Client: The target is a histidine phosphatase family protein.

Target sequence: MRQLLLLRHAKSSWDDPGLPDHDRPLDSRGRRDAAAMGEAMRRLGLSPDIVLVSSARRTLETLAAIEPLEGSPLVDEHAELYLAPAEKMLAMLHAVPETARSVLLIGHNPGLHDLALALIGPSGLASGGEDARRLGEKYPTGALAEFAIATPWWGVEEGGGRLVRFLCPKDLPAAHG

Starting minibinder: SLRREFEREMVAAVRAAGDEIDIEDFMEQFLRQLGRARSEAEMRRVFRRFFAEAEAAERRYRRRLGR

Modelled complex:
Amino acid sequence: MRQLLLLRHAKSSWDDPGLPDHDRPLDSRGRRDAAAMGEAMRRLGLSPDIVLVSSARRTLETLAAIEPLEGSPLVDEHAELYLAPAEKMLAMLHAVPETARSVLLIGHNPGLHDLALALIGPSGLASGGEDARRLGEKYPTGALAEFAIATPWWGVEEGGGRLVRFLCPKDLPAAHG
Amino acid sequence: SLRREFEREMVAAVRAAGDEIDIEDFMEQFLRQLGRARSEAEMRRVFRRFFAEAEAAERRYRRRLGR
Repeated sequence: MRQLLLLRHAKSSWDDPGLPDHDRPLDSRGRRDAAAMGEAMRRLGLSPDIVLVSSARRTLETLAAIEPLEGSPLVDEHAELYLAPAEKMLAMLHAVPETARSVLLIGHNPGLHDLALALIGPSGLASGGEDARRLGEKYPTGALAEFAIATPWWGVEEGGGRLVRFLCPKDLPAAHG
Repeated sequence: SLRREFEREMVAAVRAAGDEIDIEDFMEQFLRQLGRARSEAEMRRVFRRFFAEAEAAERRYRRRLGR
């Protein structure tokens, strides 16, 4: 059984309209939300072996905010994940070394949401309960989807993921100073 | 550049629409389509389409606020 963790970057700042989109940082709420998600990941024992992360500043800052990640994962930054479609993300998953048991992918919508929906499939959405219903509605910034994958990475396809949980920042305790 | 000019203008338009638009979702979709454009004419068509959507959202926002 393989574990796939899909994380949308946390809330970003729109305060500087002169910045290229690729270079926009997290805002203060986004940093707190990401830190809270990192704490939740540690509490739940979610310890990726490999992190595939978009080169955008907001995705890299999300990764920094969820640290430390247990198990010292290999971090693999990809410009190709910046605003990538689901098909690109899936192709990258197909290339993950089979020795990896848990992969964290940090990316952007709509591609990330599309990938999650493709993995769970119509049957999984219909039968998956509250977490599946929420995933079907939207994929908020800072949200984490955990999938169980029964195939090797090269064989991951539509409908091939079982949604274990879907955590949104609003579900987490507020960050405290 | 024309792309960066369109980015700036779209951010301003989306912000004017308040909570009628999720700016993260809207801008990610806009920028993905803008990045696929293969000509200036295509970039302008993408911009016009999204800008019209942002303007419609702004009108809904203002009406909800009584403005």

Consultant: None of these binders has been made or tested; all structures and binding effects are predictions.

Client: What would you expect from R32→M in the binder?

Consultant: Stronger binding, probably. On binder helix 2, R32 rests against target P85 and P110. Methionine keeps both contacts and adds target L83, so an uncharged side chain seems to suit this nonpolar patch. This candidate becomes the incumbent.

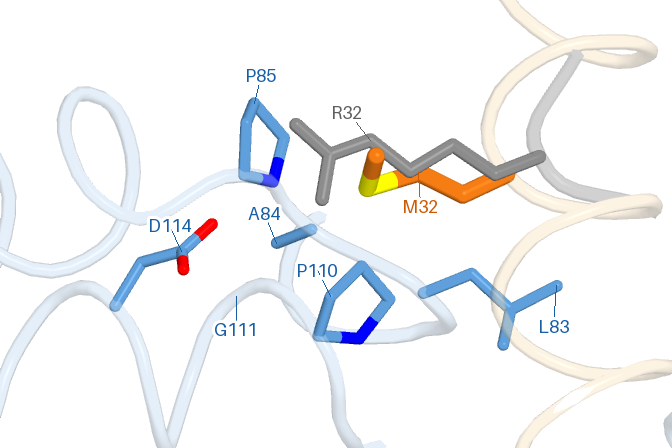
R32→M near target L83, P85 and P110, with the old side chain gray, the new one orange and target residues blue. In every panel, a dashed line is a polar contact in that particular model; some don't hold up in repeat predictions, and the text doesn't count them.

Client: Would you expect R8→Y + D25→Y to help it engage the target?

Consultant: No, the pair is predicted to hinder engagement severely. On helix 1, binder Y8 makes fuller contact with target P17, but on helix 2, Y25 gives up a salt bridge to target R8. Binder E28 also loses its salt bridge to target R58 and hydrogen bond to target H108. The disrupted polar network may be responsible, though this candidate cannot separate the edits. Neither is kept.

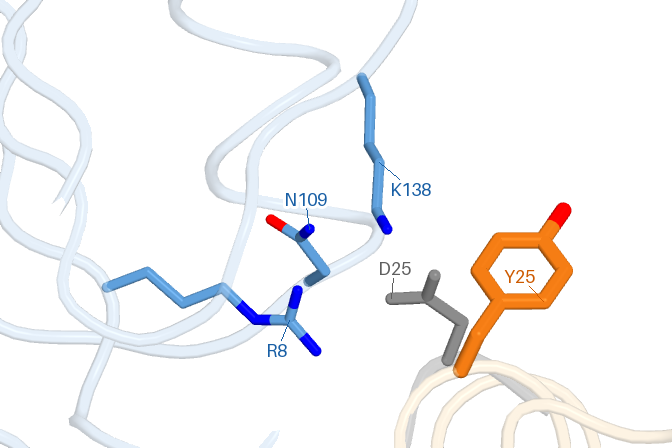
D25→Y near target R8, N109 and K138.

Client: Does M27→Y + R36→Q reduce affinity?

Consultant: Yes, predicted affinity falls, so the incumbent stays. Both edits lie on helix 2. Y27 still touches target W14 and reaches target D21, while Q36 loses a salt bridge to target E87. On helix 1, binder R4 and E7 lose contacts with target G18, P20 and D21. Either edit could be the cause.

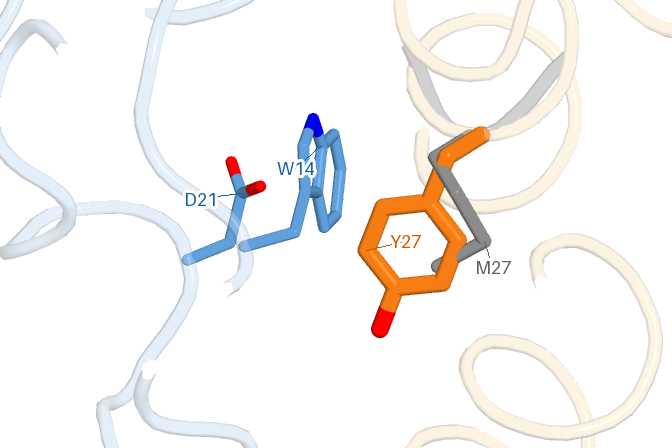
M27→Y beside target W14 and D21.

Client: What does I23→P + E24→D do to affinity?

Consultant: It raises computed affinity, giving a new incumbent. P23 keeps the contact with target W14. D24 retains the hydrogen bonds to target S12 and nestles against it, though the salt bridge to target R24 goes, as does binder M32's contact with target L83. Proline may steady the start of helix 2, and the shorter acid may fit this target loop better, but neither edit can take the credit alone.

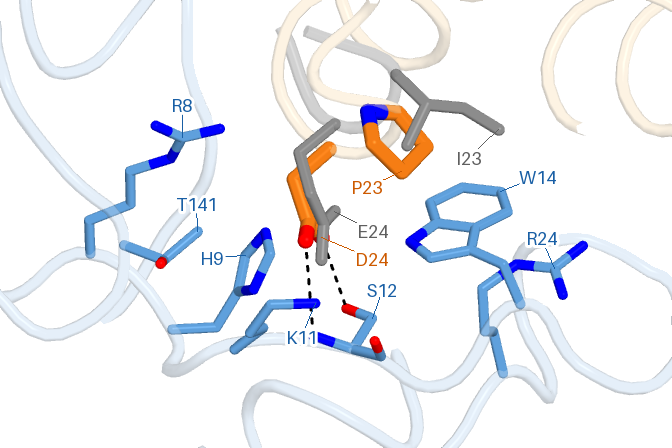
I23→P + E24→D near target S12, W14, R24 and T141.

Client: What consequence does R4→Q + D24→G have for binding?

Consultant: Modelled binding becomes much weaker, and both edits are dropped. Q4 loses arginine's contacts with target G18 and P20. Glycine, lacking a side chain, gives up the hydrogen bonds to target S12 and the packing against T141, and binder V11 parts from target W14. Losing that grip on the loop is a plausible cause, although the two edits are confounded.

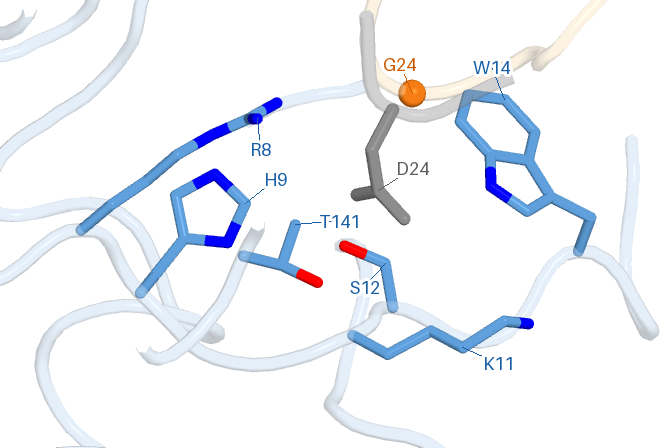
D24→G near target S12, W14 and T141.

Client: What would you expect if M27→W were applied?

Consultant: Expect much weaker binding, so M27 stays. Tryptophan touches target W14 and adds D21, but binder R4 and E7 lose target P20, and E7 loses its hydrogen bond to the target D21 backbone. Similar losses accompany Y27, suggesting that a bulky ring here nudges helix 1 away from the target.

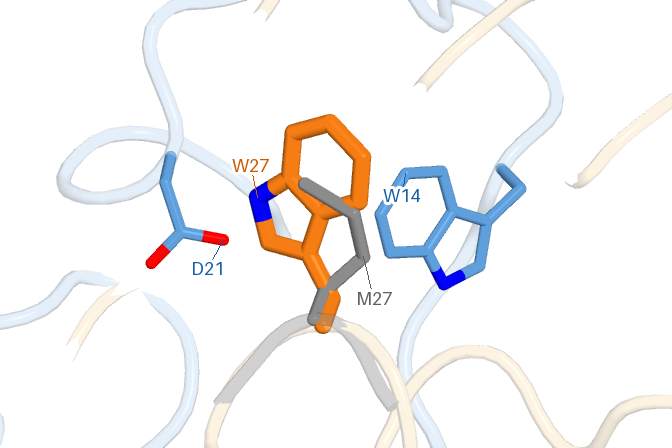
M27→W beside target W14 and D21.

Client: Should D25→W help the binder engage?

Consultant: No, it is expected to hinder engagement greatly, and the incumbent stands. The salt bridge to target R8 gives way to a glancing contact. A large aromatic seems a poor partner for that arginine, which could also explain the earlier candidate containing Y25.

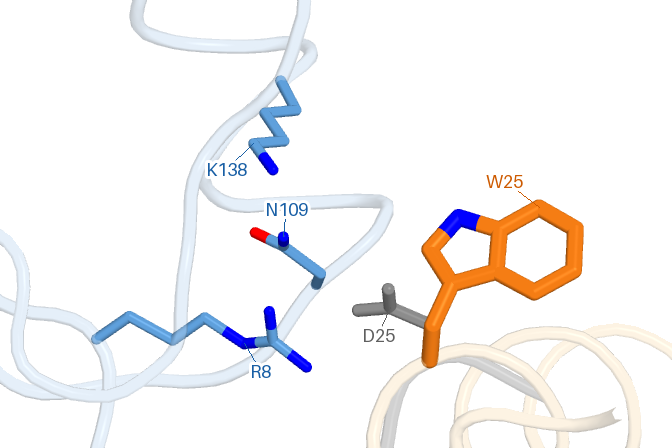
D25→W near target R8, N109 and K138.

Client: Does R4→M reduce affinity?

Consultant: No, predicted affinity stays about the same, and the edit is not adopted. Methionine loses the hydrogen bond to the target G18 backbone and the packing against P20, so those contacts appear dispensable. That points to D24→G as the likelier source of harm in R4→Q + D24→G.

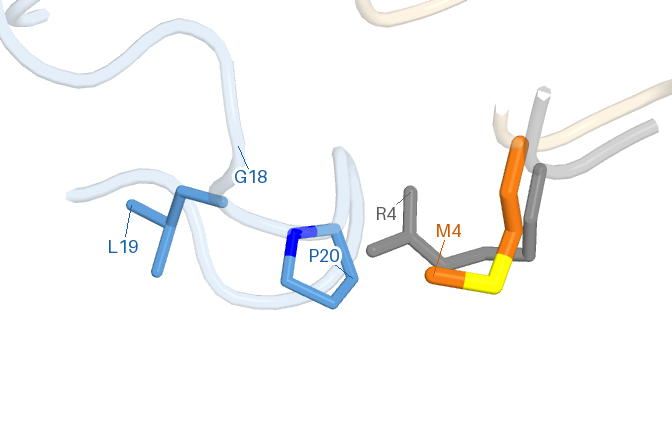
R4→M near target G18, L19 and P20.

Client: What does M32→Y do to affinity?

Consultant: It raises predicted affinity, and this candidate takes over as the incumbent. Tyrosine lies against target P85 and P110, just as methionine does, while the binder D24 backbone gains a hydrogen bond to target R8. Aromatic rings often stack well on prolines, which may explain a gain with the same partners.

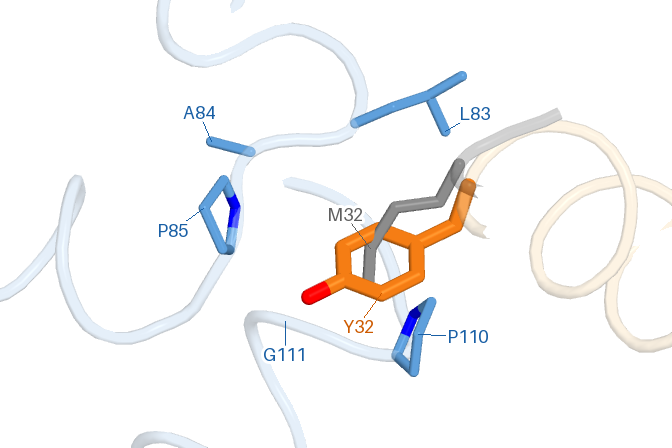
M32→Y beside target P85 and P110.

Client: What consequence does R3→K have?

Consultant: Essentially none for modelled binding, so R3 stays. This helix 1 arginine only grazes target L83, and lysine keeps the charge without making any lasting contact. There seems to be little at stake here.

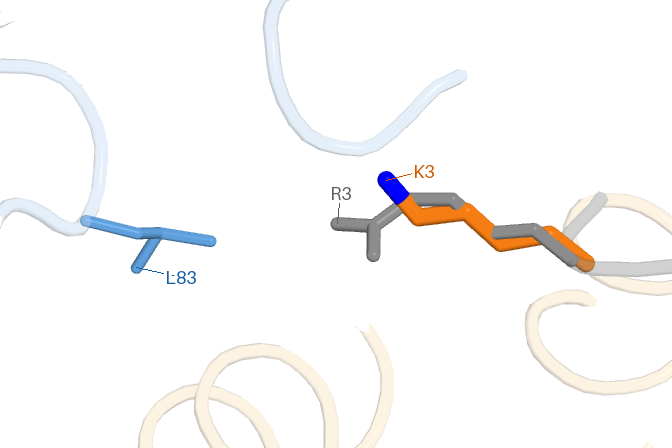
R3→K near target L83.

Client: What would you expect from E28→L?

Consultant: Expect far weaker binding. From helix 2, E28 forms salt bridges with target R8 and R58 and hydrogen bonds with target H9, H108 and the N109 backbone. Leucine can make none of these and touches target W14 instead. This basic pocket appears to need the carboxylate, and the incumbent keeps it.

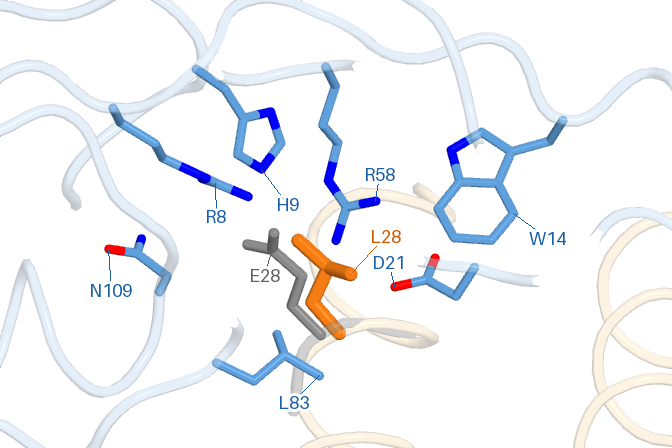
E28→L among target R8, H9, W14, R58 and N109.

Client: Would you expect M27→I to help?

Consultant: No, predicted engagement is about the same, and M27 remains. Isoleucine preserves the contact with target W14 without disturbing others. Unlike the aromatics, a medium-sized aliphatic side chain seems to fit the space.

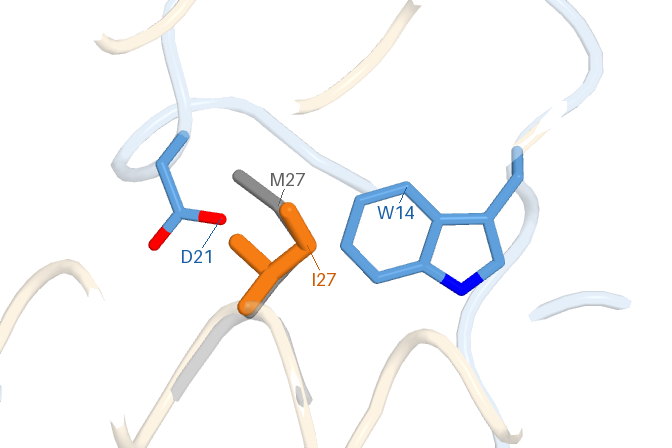
M27→I beside target W14 and D21.

Client: Does V46→I reduce affinity?

Consultant: No, it leaves computed affinity roughly as is, and the incumbent holds. Position 46 is on binder helix 3, where neither side chain has a stable contact with the target, so one extra carbon presumably matters little.

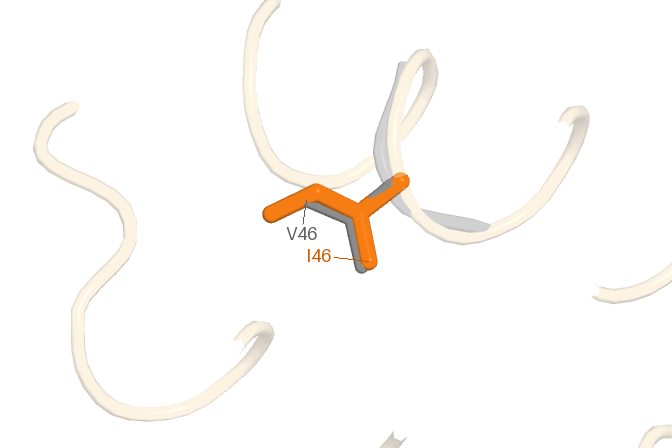
V46→I, with no target residue near enough to draw.

Client: What does D25→S do to affinity?

Consultant: It leaves predicted affinity about level, so D25 stays. Serine replaces the salt bridge to target R8 with a hydrogen bond, while the binder D24 backbone loses its own bond to that arginine. Set beside tryptophan, this suggests that being small and polar matters more here than being charged.

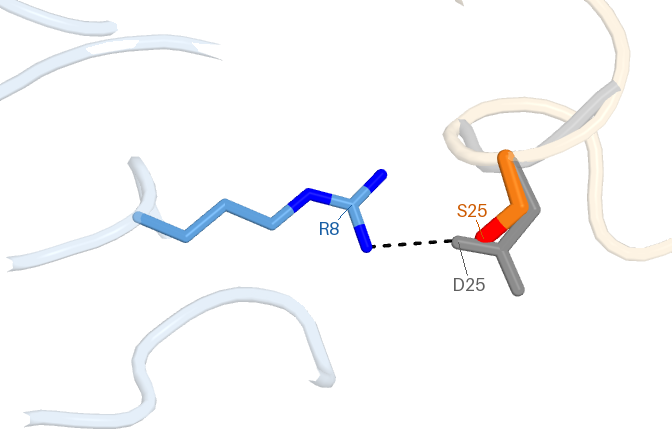
D25→S beside target R8.

Client: What consequence does R8→Y + R36→Y have for binding?

Consultant: Modelled binding is largely unchanged, and neither edit is kept. Binder Y8 settles against target P17 and G18, while Y36 loses the salt bridge to target E87 and only brushes P85. The effects may cancel, or both may be small.

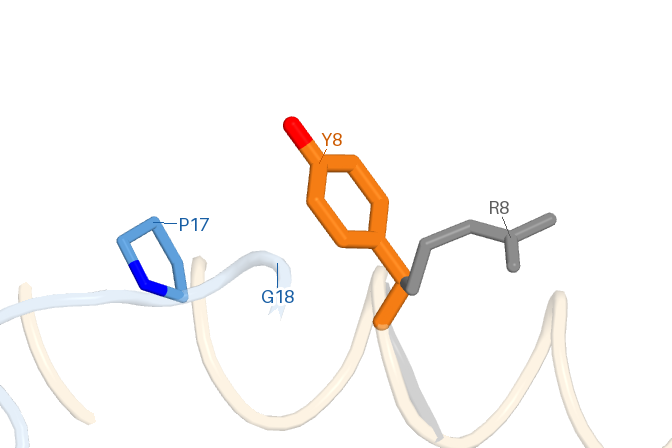
Binder R8→Y beside target P17 and G18.

Client: Which candidate is best overall?

Consultant: The one carrying I23→P + E24→D + R32→Y, which is predicted to bind far better than the starting design, with a confidently modelled interface.

Final sequence: SLRREFEREMVAAVRAAGDEIDPDDFMEQFLYQLGRARSEAEMRRVFRRFFAEAEAAERRYRRRLGR

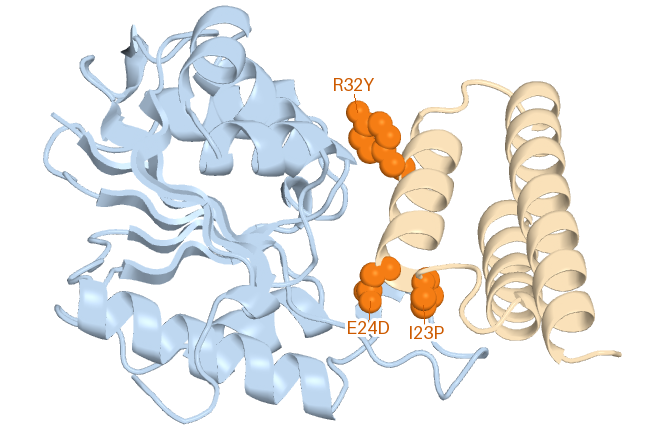
The final complex, with the target pale blue, the binder pale orange and side chains that differ from the start as orange spheres.

Client: What does this target want from a binder?

Consultant: The predictions favor an interface carried mainly by helix 2. Its polar core is binder E28, reaching into the pocket of target R8, H9, R58 and H108. Nearby, they favor aspartate at 24 bonding to target S12, paired with proline at 23, and a small polar residue, aspartate or serine, at 25 facing target R8.

Around that core, they favor methionine or isoleucine at 27 against target W14, and tyrosine over methionine over arginine at 32 against target P85 and P110. On helix 1, binder E7, V11 and R15 contact the target stretch from W14 to D21, while binder positions 3, 4 and 46 tolerate the edits tried.

Avoid a hydrophobic replacement for E28, bulky aromatics at 25 or 27, and probably glycine at 24.